Refining a minibinder against a COQ10 START domain protein

The target is Coenzyme Q-binding protein COQ10 START domain-containing protein.

Target sequence: MILVERSAHVVAPVEAVWDVVQRAEQLPAWLAGVRAAEVLSGEGFGRRQLVQAGRGAAHEAEVIAYQEPTLIGWRERARGAGARAEARTEIYVQLTPDEEEGGTVVRLIVVRWPAGPVKAALLRLGLRRVGADLEDSLARLTDLAAVG

Starting binder sequence: SNEFPYYRLINLIRRDEEGRTIGVVYVRPAAGYQNEEGYEELERLVREAEEEAQREFEGRVEVEREGEYLVLYMENLDFYRRFLEVLQRLLAQQ

In silico complex, binder last:
Amino acid sequence: MILVERSAHVVAPVEAVWDVVQRAEQLPAWLAGVRAAEVLSGEGFGRRQLVQAGRGAAHEAEVIAYQEPTLIGWRERARGAGARAEARTEIYVQLTPDEEEGGTVVRLIVVRWPAGPVKAALLRLGLRRVGADLEDSLARLTDLAAVG
Amino acid sequence: SNEFPYYRLINLIRRDEEGRTIGVVYVRPAAGYQNEEGYEELERLVREAEEEAQREFEGRVEVEREGEYLVLYMENLDFYRRFLEVLQRLLAQQ
């Protein structure tokens, strides 16, 4: 398992940030690497969605964590079998209101479950890029949420 | 709220593969403390927090080692919330 986490303070109320981050169709606007996303079915827990990262095929994902207005997370459906399987990826967005200073602390978490030691090693080589992407995503979210 | 001198902790609530809602904690020793003694101490603190939470709620902590992390799974959410409260207190006291 490989876990990368970044956080930032966003100058917006938690409900305004929630309205952005919980919408699948908004993911391309702020989450780095997402080109397109759409809801297939459902709401909250068990919501199914398509997410296209980069120029690759879209991945089906399911919302596996949902607590309005503080937590949303989804799991990308793993493709392939055995040693050729793609790493299972989970993404979580946690919001904590900052009652003392105002605004919202936003925490982005990416968890990856590689199929074997070779894929795990390849993912570790990319950790700096994942961290930079999370920081970029938080910066975009800050700009997007501030308009509200 | 997850800042500890010698540990790093991430906690969340999610569904498992069977659709049940579970509590999950990802916890590790901080960089520089990721040795045999550091993991042994962390597991001791996890079991101490488990024992304290069990005084109030039915539950147990399933522990898996995954790379740098101990991954803690809990099926009872009341137990999870009490366990997390105790564990965070213990980690802050280190």

All structures and binding effects here are model predictions, and experiments might show something different.

The first step makes two swaps in the binder, E66D/M74L. E66 sits in a loop against target M1, while M74, on strand 3, has no lasting contact with the target. With E66D/M74L, the binder is expected to bind more tightly, and this becomes the parent sequence. D66 still rests on target M1 and adds a hydrogen bond to its backbone, perhaps because the shorter side chain places the carboxylate better. Elsewhere, binder L12 gains contact with target L71, and binder R14 leaves target Y92. This step alone cannot divide the credit between the swaps.

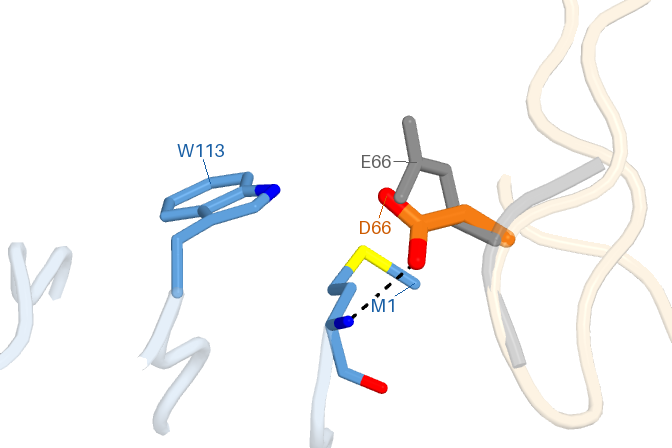
E66D near target M1 and W113, with the old side chain gray, the new one orange and target residues blue. In every panel, a dashed line is a polar contact in that particular model; the text counts only contacts that most of the models share.

Next comes R14Q/E17K. R14, on strand 1, lies against target I64 and A65, close to the like charge of target R75. The loop residue E17 forms salt bridges with target R75 and R88. The short version for R14Q/E17K: likely worse binding in the model. Q14 keeps target I64 and hydrogen-bonds to target R75 and Y92, but K17 finds no stable partner. Losing the salt bridges probably outweighs any relief of repulsion at position 14.

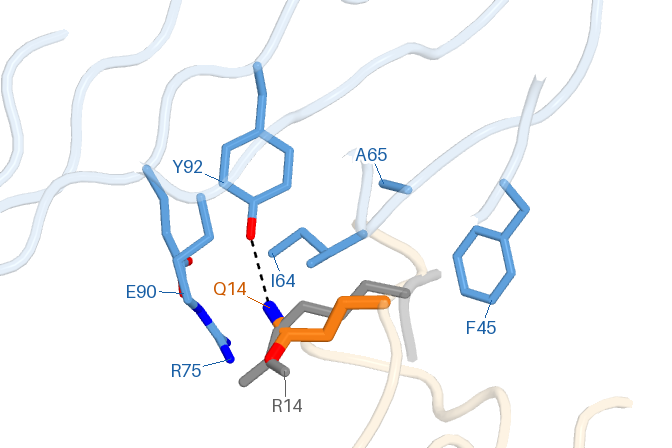
R14Q among target I64, A65, R75 and Y92.

E41R reverses a charge on helix 1, at a position that does not engage the target. With E41R, the predicted association seems to hold. R41 makes no lasting contact either, which probably explains the indifference, and the parent sequence stays as it is.

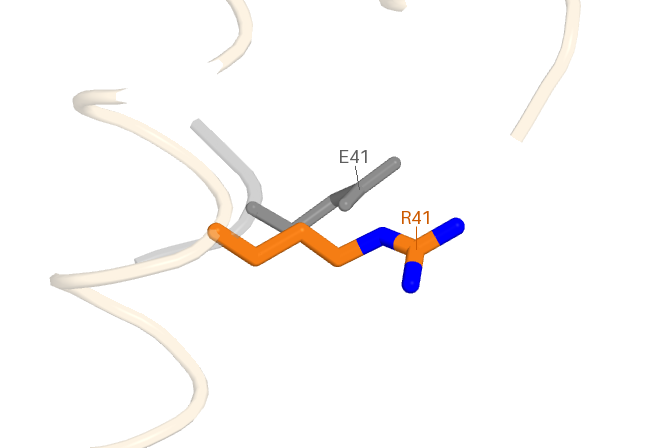
E41R, with no target residue near enough to draw.

L12Q/R15Q alters strand 1. L12 nestles against target L71 and Y92, while R15 leans on target F45 and shares a backbone hydrogen bond with target I64. With these swaps, the binder is expected to bind far less tightly. It can no longer be placed reliably on the target. Polar glutamine may be a poor substitute for leucine on a hydrophobic patch, though either swap could be responsible.

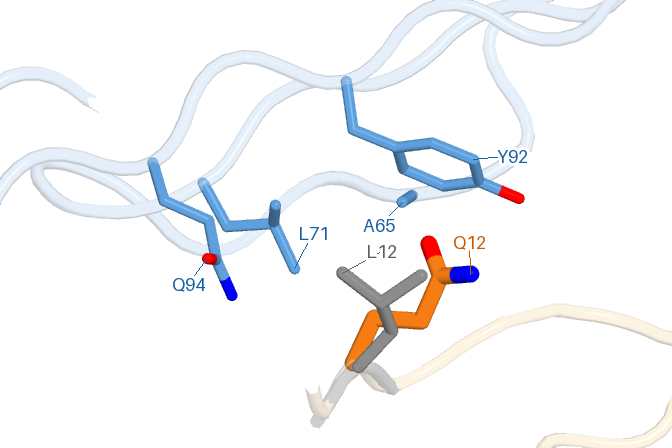
L12Q laid onto the parent pose, beside target A65, L71, Y92 and Q94.

Y6N replaces a loop tyrosine that has no regular partner on the target. In short, the prediction is likely no change. N6 also stays out of the interface, suggesting that the ring is dispensable here. The swap is not carried forward.

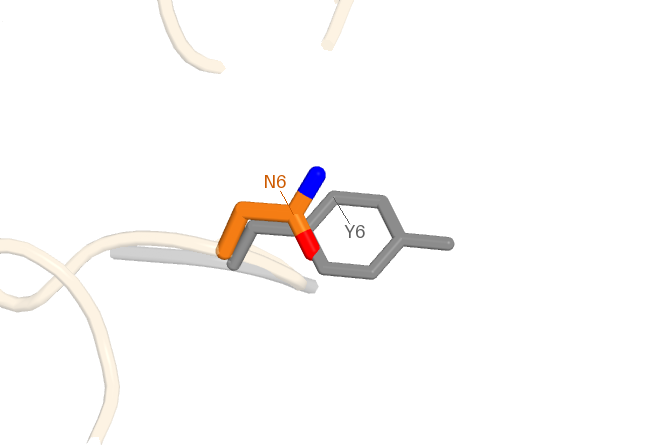
Y6N, with no target residue close enough to show.

R14F/Y69R removes the arginine beside target I64 and A65, along with a loop tyrosine that covers target M1 and L3. With this pair, the modelled association seems to deteriorate sharply. No dependable bound arrangement emerges. A charged group is plausibly unwelcome against methionine and leucine, but the effect of F14 cannot be separated out.

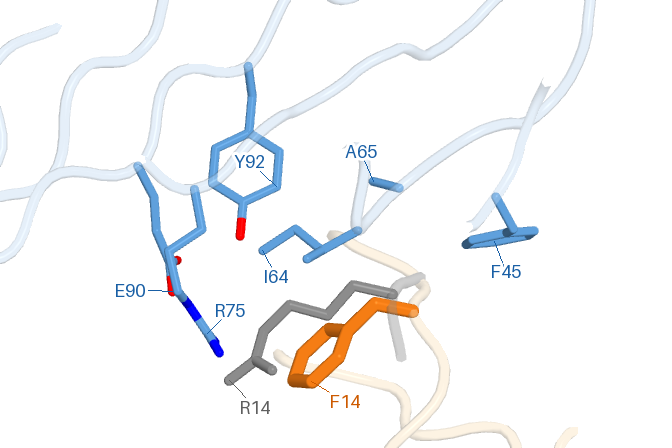
R14F superimposed on the parent pose, near target I64, A65, R75 and Y92.

V25I/V71A enlarges a strand 2 valine outside the interface and trims a strand 3 valine that touches target M1. The binder is expected to bind less tightly. Neither new residue holds a contact with the target. The lost packing may matter, or the extra bulk at position 25 may disturb the binder's own fold.

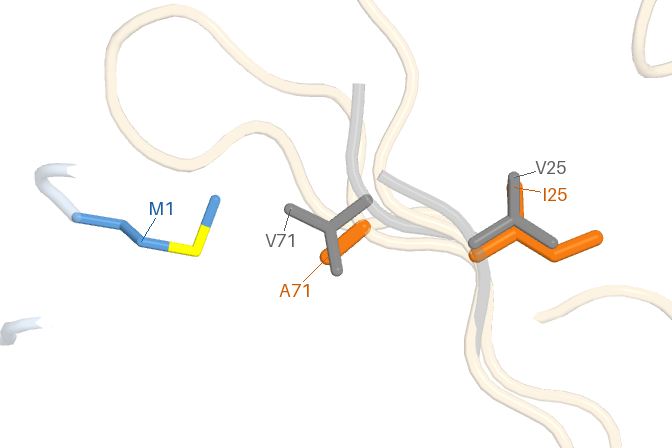
V71A and V25I, shown with target M1.

L9I/I10K returns to strand 1, where L9 makes a backbone hydrogen bond to target R107 and I10 fits among target L3, E5 and I109. The short version of the prediction: likely much worse binding. The binder's position on the target becomes uncertain. Although lysine could in principle pair with target E5, putting its charge between two hydrophobic side chains is probably costly. L9I may contribute too.

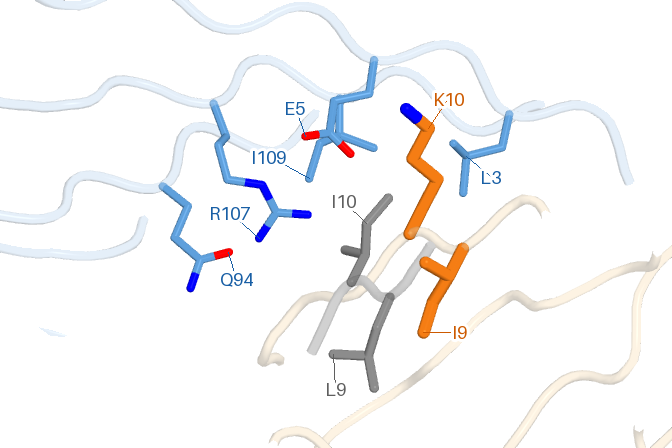
I10K and L9I with target L3, E5, Q94, R107 and I109.

N2P/Y6Q changes the binder's N-terminal loop, where N2 only grazes target R107 and Y6 has no lasting contact. With N2P/Y6Q, the computed association seems to improve, and both swaps enter the parent sequence. Neither P2 nor Q6 engages the target, so the contacts do not explain the gain.

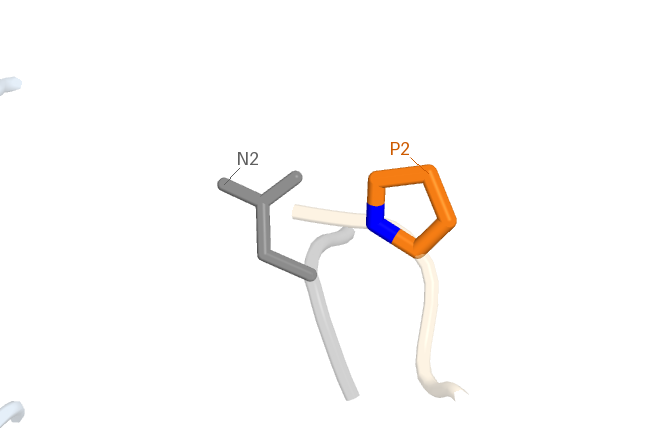
N2P, with the old binder laid onto the new pose and no target residue within drawing range.

E17L replaces only the glutamate that pairs with target R75 and R88. With E17L, the binder is expected to bind far less tightly. L17 merely brushes target R75, and both salt bridges are gone. Because this swap stands alone, it supports the inference from R14Q/E17K that these target arginines favor a negative partner.

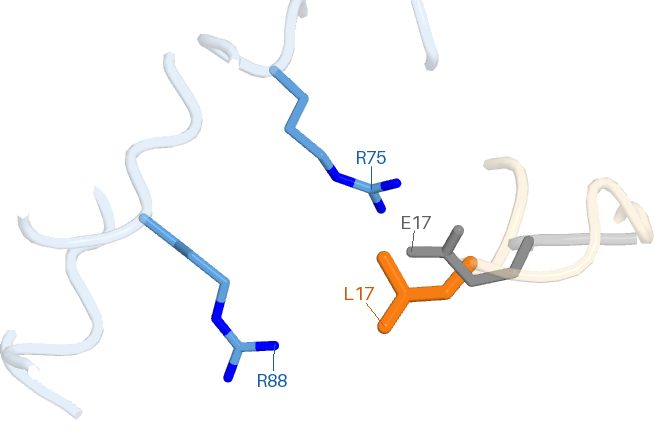
E17L beside target R75 and R88.

D66A/Y69S shrinks two loop residues: D66, which hydrogen-bonds to the backbone of target M1, and Y69, which lies over target M1 and L3. In brief, the model points to much worse binding. A66 touches target M1 and W113 without the hydrogen bond, and S69 scarcely reaches target M1. Binder L9 also loses its bond to target R107. Binder R14 and Y26 gain packing with target Y92 and V111 respectively, and binder E68 forms a salt bridge with target R124, but these apparently cannot replace the hold on the target's N-terminus.

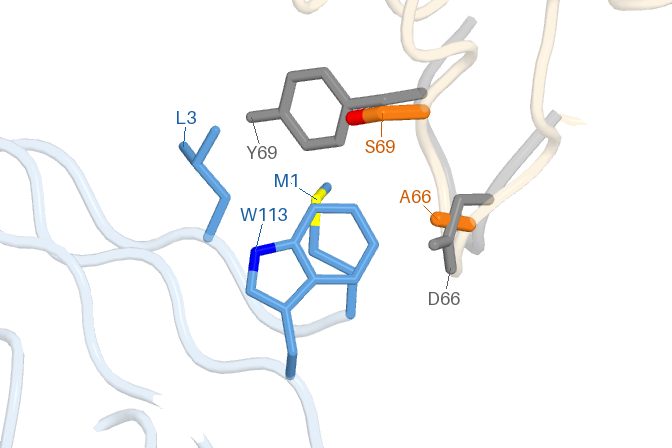
D66A and Y69S with target M1, L3 and W113.

R15P/E17H changes the arginine that meets target F45 and I64 and the glutamate that bridges to target R75 and R88. The predicted association seems to deteriorate severely. The model finds no convincing way to seat the binder. Proline lacks a backbone amide hydrogen and tends to disrupt strand pairing, while histidine lacks the negative charge, so both may do harm.

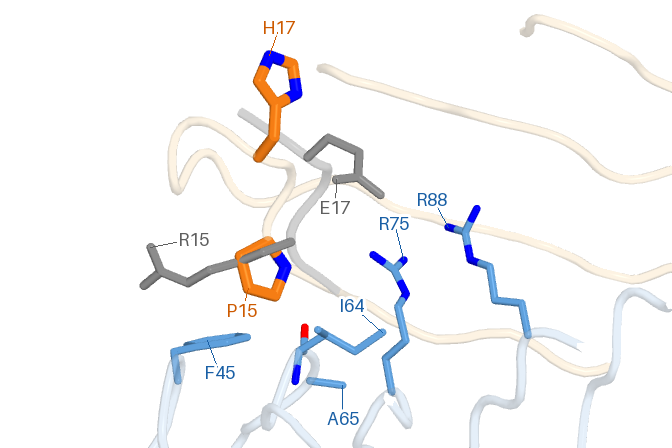
R15P and E17H laid onto the parent pose, near target F45, I64, R75 and R88.

I13F/Y26W adds bulk at I13, which contacts target Q67 from strand 1, and at Y26, which contacts target M1 and L3 from strand 2. With I13F/Y26W, the binder is expected to bind less tightly. F13 only skims target A65 and L71. W26 keeps the old partners and reaches target Y92 and V111, while binder R14 trades target A65 for target Y92. The larger rings may shift the fit, a reminder that a wider reach need not help.

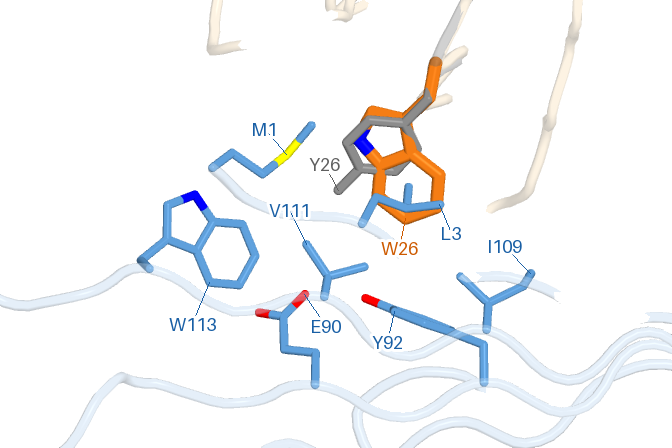
Y26W with target M1, L3, Y92 and V111.

V71P puts proline in place of the strand 3 valine resting on target M1. The short version for V71P: likely better binding, as computed, so it joins the parent sequence. P71 has only a glancing contact with target M1, and binder I13 loses target Q67. The contacts do not account for the gain, though proline might favor a useful local backbone shape. The result also weakens the idea that lost packing alone explains V25I/V71A.

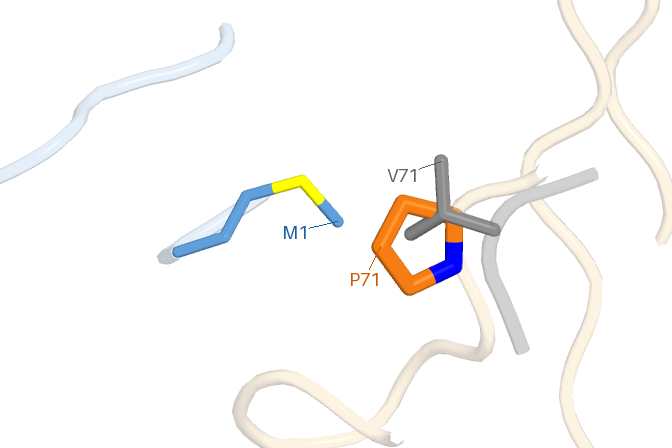
V71P next to target M1.

R15Y/Y69F exchanges the arginine at target F45 and I64 for tyrosine, and removes the hydroxyl from the ring over target M1 and L3. The modelled association seems to deteriorate greatly. Both new residues preserve the old contacts, including the backbone hydrogen bond, but binder E17 loses its salt bridge to target R88. That loss may contribute, although the local contacts do not reveal which swap is at fault.

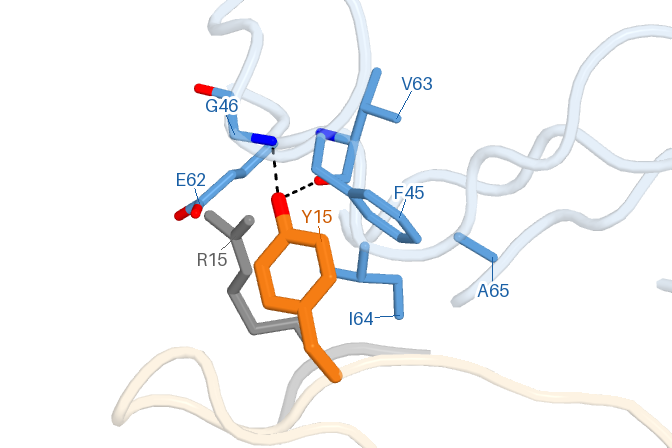
R15Y alongside target F45, I64 and A65.

D66E restores the starting glutamate where aspartate touches target M1 and bonds to its backbone. With D66E, the binder is expected to bind less tightly. E66 loses the hydrogen bond and hardly meets target M1. Since the charge is unchanged, side-chain length appears to matter, supporting a role for E66D in the first step.

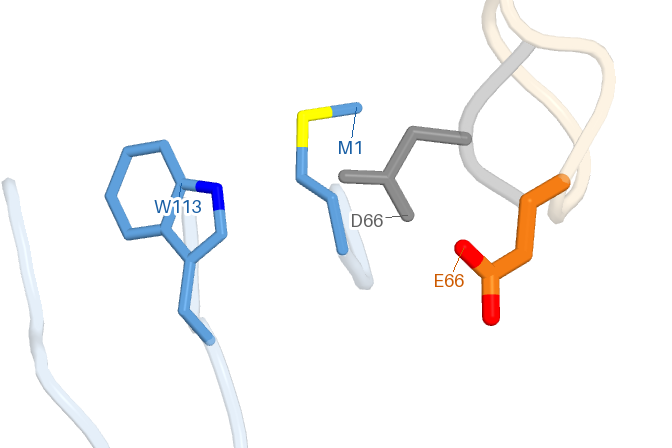
D66E near target M1 and W113.

Y69L substitutes an aliphatic side chain for the tyrosine covering target M1 and L3. In short, much worse binding is predicted. No trustworthy placement of the binder remains. Hydrophobicity alone seems insufficient here, and the reach or flat face of the ring may be needed.

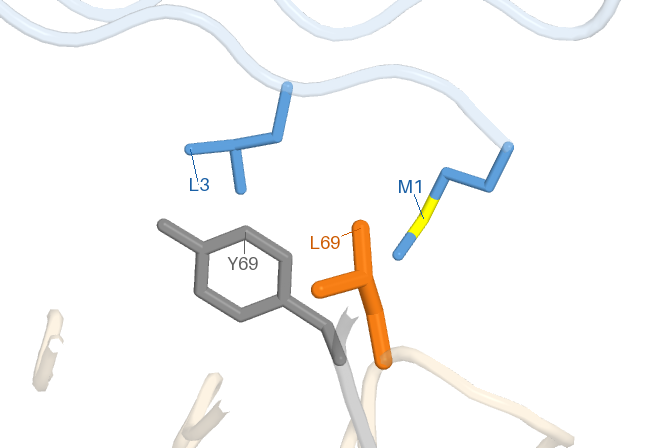
Y69L with target M1 and L3.

The best design overall carries N2P/Y6Q/E66D/V71P/M74L. It is predicted to bind far better than the starting binder, with a confidently modelled interface.

Final binder sequence: SPEFPQYRLINLIRRDEEGRTIGVVYVRPAAGYQNEEGYEELERLVREAEEEAQREFEGRVEVERDGEYLPLYLENLDFYRRFLEVLQRLLAQQ

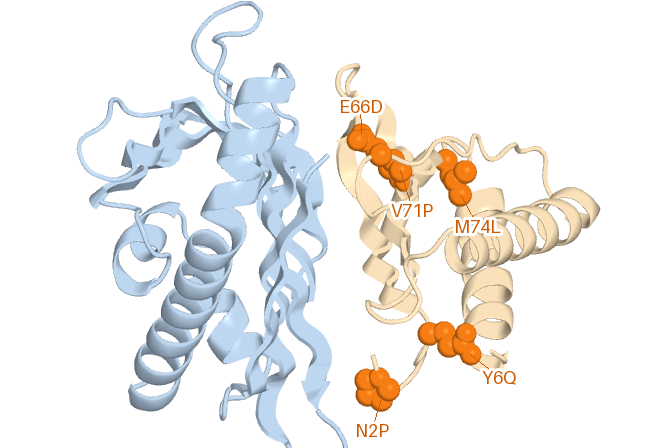
The final complex, with the target pale blue, the binder pale orange and side chains that differ from the start as orange spheres.

The predictions favor a binder whose first strand is held by backbone hydrogen bonds, from L9, N11 and R15 to target R107, Q94 and I64 respectively. Along that strand they favor hydrophobic side chains at I10, against target L3 and I109, and at L12, against target Y92, with R15 retained over target F45. These preferences come from paired swaps and remain tentative. Binder R8 also forms a salt bridge with target E5, though no step tests it.

Single swaps give firmer guidance: a negative charge at binder position 17 facing target R75 and R88, a short aspartate at 66 for the backbone of target M1, and tyrosine at 69, which joins binder Y26 over target M1 and L3. Proline is favored at 71, for reasons the contacts leave open. The predictions argue against removing the acid at 17, lengthening it at 66 or giving up the tyrosine at 69. Less certainly, they also disfavor polar residues at 10 and 12, proline at 15, and larger rings at 13 and 26 together.